# A minibinder for ribosomal protein bL12

How does a small protein grip a patch where greasy side chains sit among lysines? Leucine and valine favor burial away from water, while lysine carries a charged tip that needs water or a polar partner. This site, on large ribosomal subunit protein bL12 from Flavobacteriales, mixes both kinds of chemistry.

The target sequence: MIEKLAEQLVNLTVKQVNELAIFLKKEYGIKPETTSVKMENTSSQKEKTYEKEEKNFFNIILKSSGNSKLSVVKLVKEITGKGLKESKDLVDNIPSLLKESVNKKEAEDFKNRFEEIGAEVELK

The starting binder, 94 residues long: SMRLIRLLRRFIALLYIAKYVPLNRRDKRRAKRIVRNIKRQARRVGMRDSRYAHDAFDIVVMGDLAEGAIDNGDDVTILIDEARNKLAELEANN

Backbone model:
């Protein structure tokens, strides 16, 4: 069954590709648009009187992508604002600097997000 | 380019199958072979007509990522989104 499906994929016409896409949309409720992640919470910006914190800003260095390269590329694209190709190049050429001068809270959040998907990140 | 449009439609269909249909090891190998064929044909188009070189390369990059994602069973939604955006761009220019 699956071998037959794979052979049919090789031989699909343009019309058949379109029909398959429409069918999948109807049968499985495919939503082709990515749901945008919005920051729902407005953080209150509070001025701080100021302790001298030695590491207020961190560089985020990708050390390993783990097993899920696509998920890591997606997150790299999100945090760097770069295109898909540039983000893939960063993931392919580890260790790579993803972002500079990120505040502590943000750096830890990114680090946690990378670690959730199996990547290894260093804050320097 | 109608050839890149046809390749991209085939690629998108494959990505939808990869997203929603569990693939065993044999089917993963077959799917990756199809992706490699799509990349090869896209490269050929881009080498023969520099007007489409950038578009062809974008398809190759997406294909590279798709092969890894198919291996791992990763969610390919980002690739579907990127491929559909490129398809719309190409269709608008034809």
């Amino acid at each position: 069954m699956i071998e037959k499906l794979a052979e049919q994929l090789v031989n699909l016409t343009v019309k058949q590709v379109n029909e398959l896409a429409i069918f999948l949309k109807k049968e499985y409720g495919i939503k082709p648009e990515t749901t945008s992640v919005k920051m729902e919470n407005t953080s209150s910006q509070k001025e701080k009187t100021y302790e001298k914190e030695e590491k207020n800003f961190f560089n985020i260095i990708l050390k390993s992508s783990g097993n899920s390269k696509l998920s890591v590329v997606k997150l790299v694209k999100e945090i760097t604002g770069k295109g898909l190709k540039e983000s893939k190049d960063l993931v392919d050429n580890i260790p790579s600097l993803l972002k500079e001068s990120v505040n502590k809270k943000e750096a830890e959040d990114f680090k946690n997000r990378f670690e959730e998907i199996g990547a290894e990140v260093e804050l320097k | 380019s109608m050839r890149l449009i046809r390749l991209l439609r085939r690629f998108i269909a494959l990505l939808y199958i990869a997203k929603y249909v569990p693939l065993n090891r044999r089917d993963k190998r077959r799917a990756k072979r199809i992706v490699r064929n799509i990349k090869r044909q896209a490269r050929r188009v881009g080498m023969r007509d520099s007007r489409y070189a950038h578009d062809a390369f974008d398809i190759v990059v997406m294909g590279d990522l798709a092969e890894g994602a198919i291996d791992n069973g990763d969610d390919v939604t980002i690739l579907i989104d990127e491929a559909r955006n490129k398809l719309a761009e190409l269709e608008a220019n034809n």

Every structure and every verdict on binding here comes from computation, and none from measurement.

The target's site comprises N67 and S68 in a loop, and K69, L70, S71, V73, K74, K77, L84, K85 and K88 in helices. The binder meets it with helix 3, helix 4 and the loop between them. Each design is built on, and compared with, the best so far, called the reference. Edits always refer to binder residues.

## The loop, helix 4 and outlying positions

The first design carries D75N. Predicted outcome: a loss of affinity. The binder's D75, in the loop, only grazes the target's L70, and with asparagine there the complex cannot be placed reliably. The edit removes a negative charge near a lysine-rich surface, which may matter, but the contacts do not explain the loss.

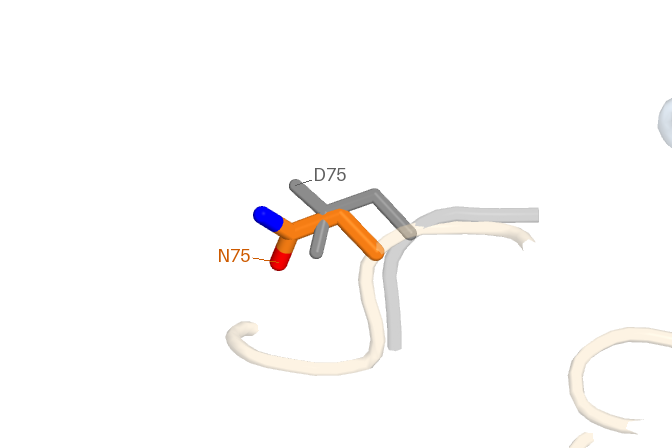
D75N, with no target residue near enough to draw; in close-ups the old side chain is gray, the new one orange and target residues blue. Here and below, any dashes link polar atoms that lie close in one sampled model; a bond that most other predictions lack is treated as absent in the text.

With L79Y, the binder is predicted to hold the target far more loosely. L79, on helix 4, rests against the target's L70, whereas the tyrosine design has no dependable binding arrangement. A rigid ring with a hydroxyl is probably a poor match for a space shaped around leucine.

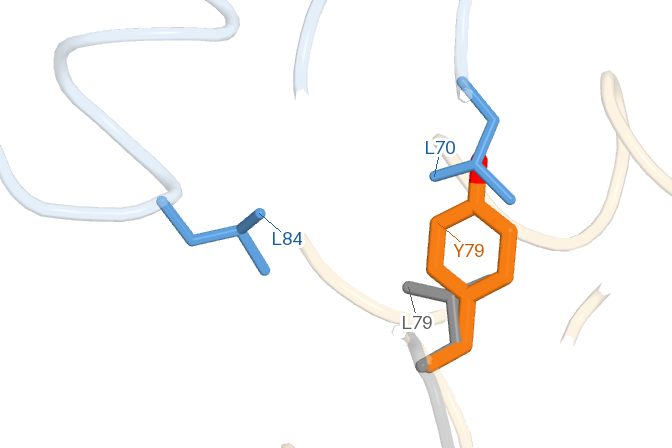
L79Y laid onto the reference pose, with the target's L70 and L84.

The binder next receives R30K/S50P, and the computed outcome is a decline. Neither R30 on helix 2 nor S50 in a loop keeps up contact with the target, yet the edited binder's placement becomes uncertain. The contacts offer no explanation, and neither edit can be blamed alone. The starting design remains the reference.

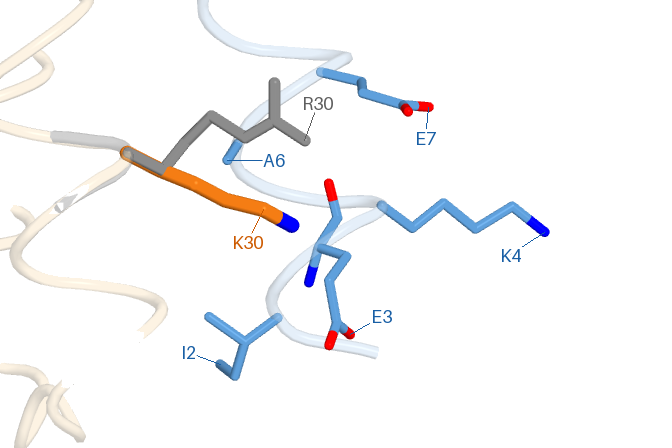
R30K laid onto the reference pose, with the target's I2, E3, K4, A6 and E7.

## Along helix 3, and over to helix 1

Carrying F57D, the binder improves in predicted binding. F57, on helix 3, lies against the target's K85. Aspartate instead forms a salt bridge with that lysine, and the binder settles into a different position. A ring can cover lysine's hydrocarbon stem, but a carboxylate pairs with its charged tip, which seems the better offer here. This design becomes the reference.

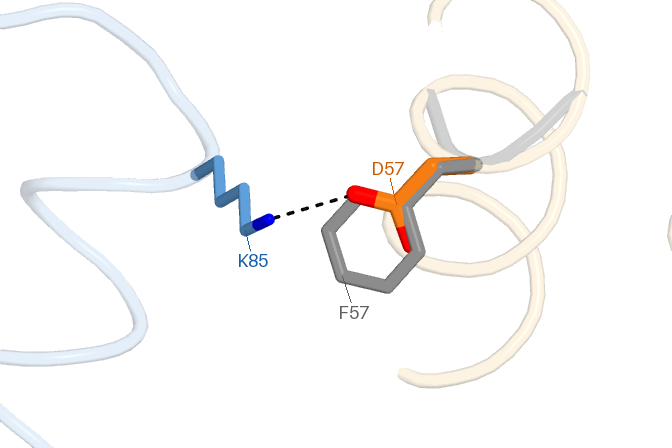
F57D with the target's K85, the old binder laid onto the new pose.

For L65M, the prediction is a large loss of affinity. L65 sits at the heart of the interface on helix 3, touching the target's L70, V73, L84 and K88. With methionine, no trustworthy complex emerges. Both side chains are hydrophobic, so the likely issue is shape: branched leucine may fill this space in a way that slender, flexible methionine cannot.

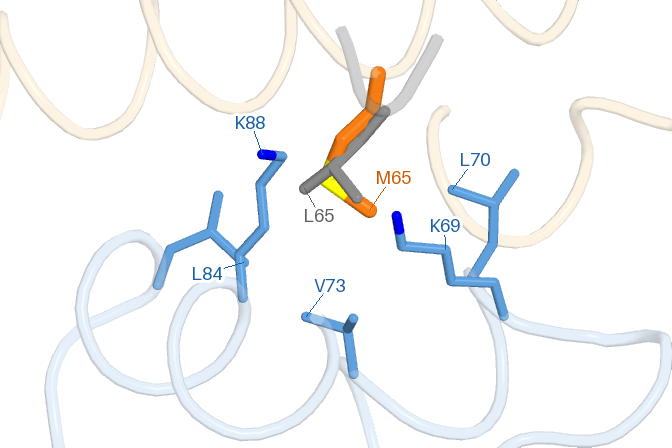
L65M among the target's K69, L70, V73, L84 and K88.

With A13P, the binder is expected to bind more tightly. Position 13, on helix 1, makes no lasting contact with the target as either alanine or proline, so the contacts do not account for the gain. Proline usually disrupts helices, which makes this a poor basis for a general rule. The reference now carries A13P/F57D.

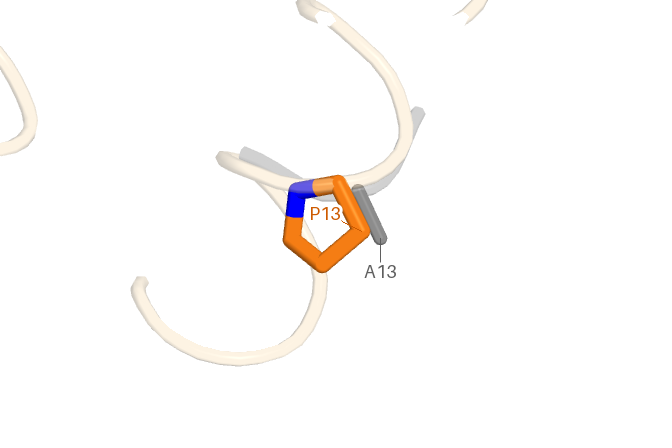
A13P, with no target residue near enough to draw.

## Around the target's leucines, and a distant loop

The next edit is I78N, and modelled binding declines sharply. I78, on helix 4, lies against the target's L70 and K74. Asparagine stays against K74 and adds a hydrogen bond to it, but leaves L70. Elsewhere, the binder's V61 gains contact with the target's K88, and its D64 forms a salt bridge with that lysine. However, the binder's L65, A69 and D74 lose their links to the target's L84, L70 and S68, respectively. The new polar bonds apparently cannot make up for the lost hydrophobic packing.

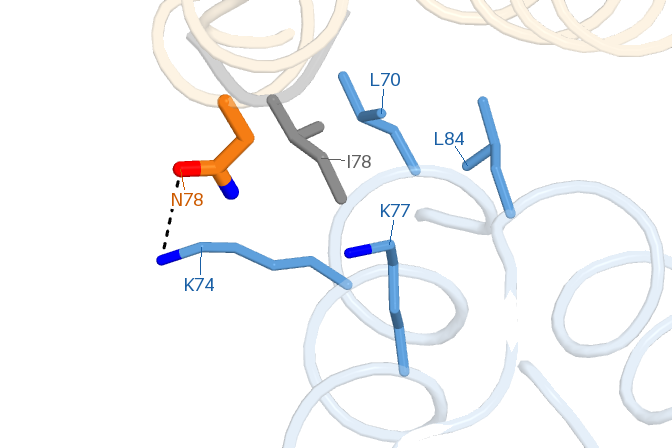
I78N with the target's L70, K74, K77 and L84.

Carrying A69K/E82V, the binder is severely impaired in predicted binding. Its A69, on helix 3, touches the target's L70, while its E82, on helix 4, forms a salt bridge with the target's K77 and leans on L84. The edited binder cannot be positioned with confidence. One edit brings a long, positive side chain to a hydrophobic contact, and the other removes a charge pair. Either could hurt, and this design cannot separate them.

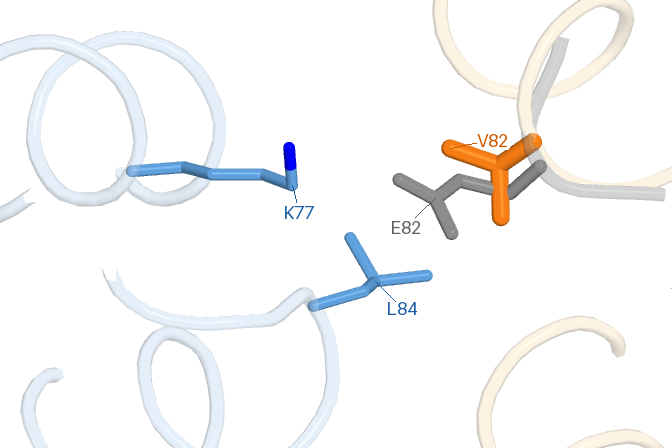
E82V laid onto the reference pose, with the target's K77 and L84.

For N24S, the prediction is essentially no change in affinity. Neither asparagine nor serine at this loop position engages the target, so a neutral result is unsurprising. The edit is not kept.

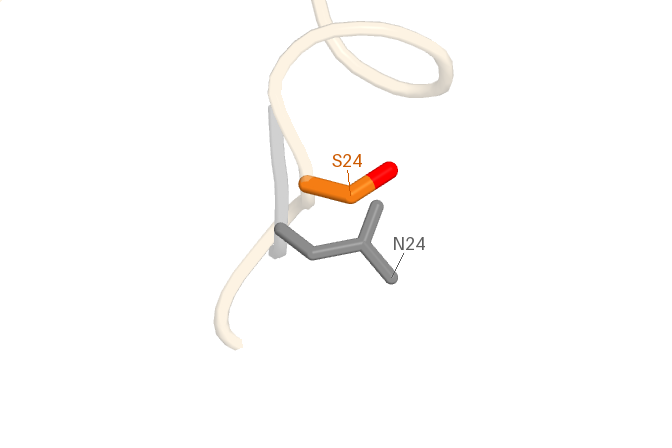
N24S, with no target residue near enough to draw.

With V61F, the binder is predicted to bind much more loosely. V61, on helix 3, rests on the target's K85. Phenylalanine reaches L84 and K88 as well, but the binder moves: its D57 loses the salt bridge with K85, and its L65 parts from the target's L70 and V73. The bulky ring seems to win contacts for itself by displacing its neighbours.

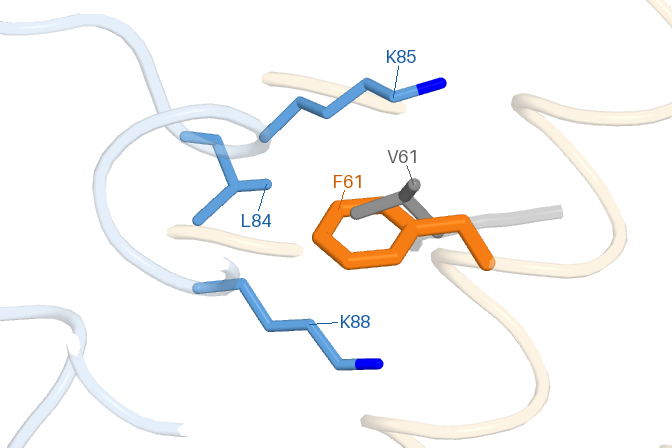
V61F with the target's L84, K85 and K88.

The binder then receives V76M, and the computed outcome is a decline. Valine and methionine at this loop position both just brush the target's L70, and the binder's D74 even gains a contact with that leucine. These contacts leave the decline unexplained.

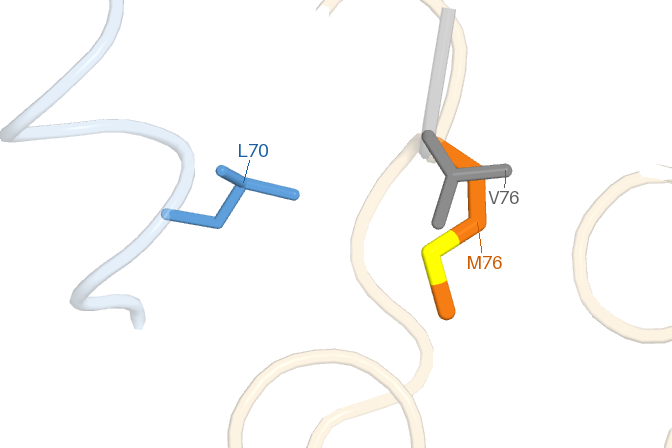
V76M beside the target's L70.

Carrying L79I, the binder is greatly impaired in predicted binding. Isoleucine still touches the target's L70, as leucine does. Yet the binder's A69 loses L70, and its D74 loses a hydrogen bond to the target's S68. Isoleucine branches closer to the backbone, which may disturb the fit of neighbouring residues. Together with L79Y, this suggests that position 79 needs leucine's particular shape. The reference is still A13P/F57D.

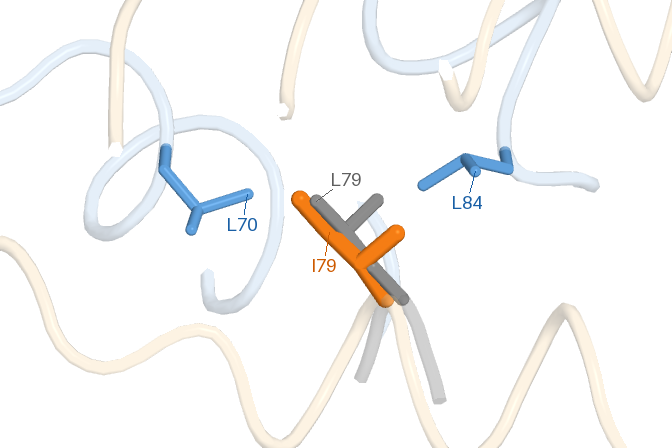
L79I with the target's L70 and L84.

## The polar rim and its neighbours

For N72S/D74E, the prediction is a gain of affinity. The binder's N72, at the end of helix 3, hydrogen-bonds to the backbone of the target's N67, while serine only skims that residue. In the binder's loop, D74 touches and hydrogen-bonds to the target's S68. Glutamate instead lies against S68 and L70 and hydrogen-bonds to the backbone of the target's K69, L70 and S71, as well as to the S71 side chain.

The backbone NH groups at the start of a helix lack partners within it and welcome a carboxylate. Glutamate's extra methylene plausibly brings these target groups within reach, although neither edit is tested alone. Both join the reference.

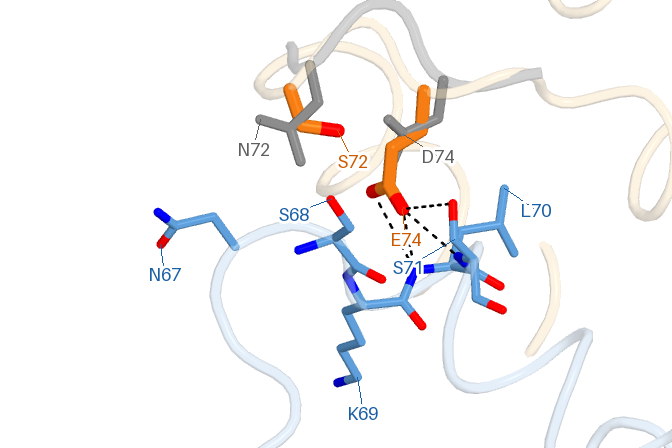
N72S/D74E with the target's N67, S68, K69, L70 and S71.

With E82D, the binder is expected to bind more loosely. Aspartate keeps the contact that glutamate makes with the target's L84, but loses the salt bridge with K77. The charge is unchanged, so the shorter side chain probably just falls short of the lysine.

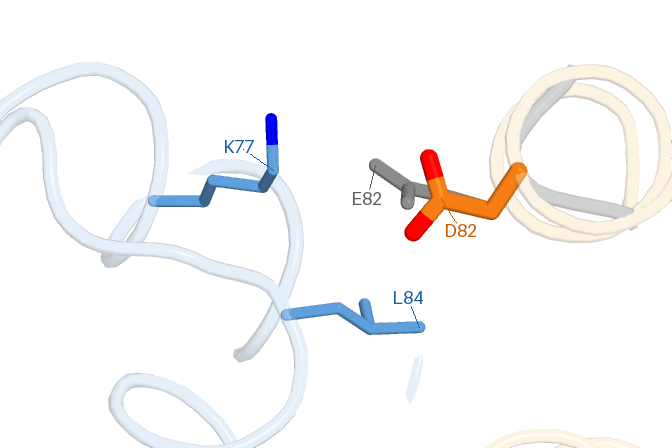
E82D with the target's K77 and L84.

The next edit is V61R, and modelled binding drops steeply. In the current reference, V61 nestles against the target's L84 and K85, whereas the arginine design yields no reliable arrangement. As with phenylalanine, size is a likely problem, and here a positive charge beside the target's lysines may add to it.

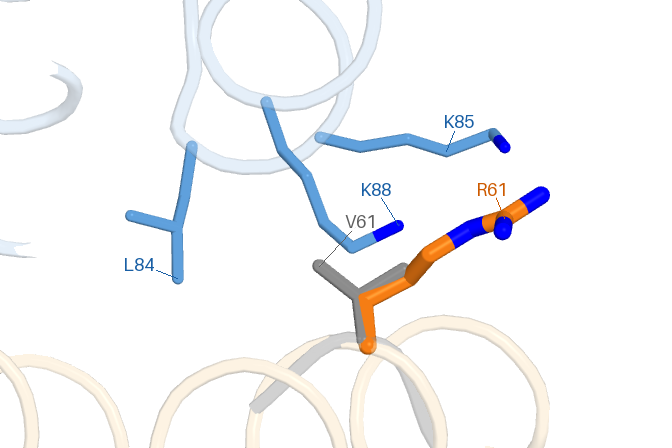
V61R laid onto the reference pose, with the target's L84, K85 and K88.

Carrying I78K, the binder is strongly impaired in predicted binding. Isoleucine covers the target's L70 and K74, while lysine lies against S71 and K74 and abandons L70. The binder's V61, M62 and V76 pick up contacts with the target's K88, L84 and L70, respectively. Meanwhile its D57 loses the salt bridge with K85, its L65 leaves L84, and its A69 leaves L70. As with asparagine, the likely cause is lost hydrophobic cover on L70, perhaps worsened by repulsion from the target's K74.

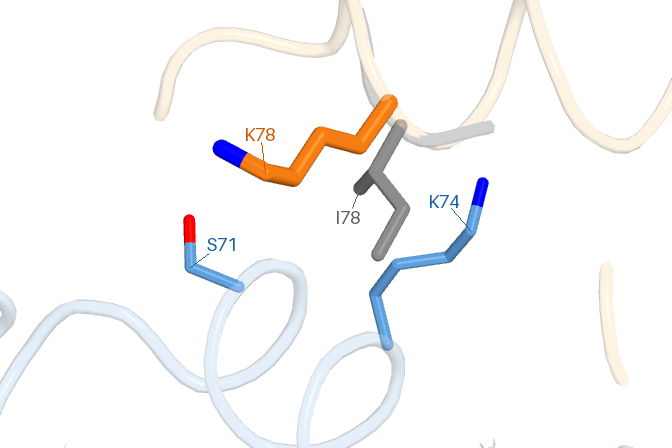
I78K with the target's S71 and K74, the old binder laid onto the new pose.

## The interface as a whole

The best design overall carries A13P/F57D/N72S/D74E. It is predicted to bind far better than the starting binder, and its interface is modelled with confidence.

Its sequence: SMRLIRLLRRFIPLLYIAKYVPLNRRDKRRAKRIVRNIKRQARRVGMRDSRYAHDADDIVVMGDLAEGAIDSGEDVTILIDEARNKLAELEANN

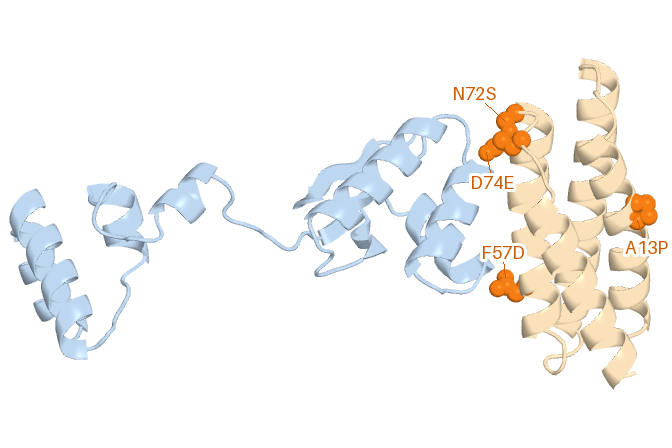
The whole final complex, with the target pale blue, the binder pale orange and side chains that differ from the start as orange spheres.

The predictions favor a closely fitted hydrophobic centre over the target's L70, V73 and L84. On the binder, that means leucine at 65 and 79, isoleucine at 78 and a compact valine at 61. The binder's A69 also touches L70, though its role is never tested alone.

Around that centre, they favor acidic side chains of the right length: aspartate at 57 for the target's K85, glutamate at 82 for its K77 and, alongside serine at 72, glutamate at 74 for the target's backbone from K69 to S71. The binder's D64 rests against the target's K88 but is never varied. Keeping D75 and V76 and adopting P13 are also favored, for reasons the contacts do not show.

The predictions argue against bulk at 61, polar or positive side chains at 78, a shorter acid at 82, and even conservative-looking swaps at 65 and 79. Against this target, a new contact is a poor bargain when it comes at the expense of the packing around L70.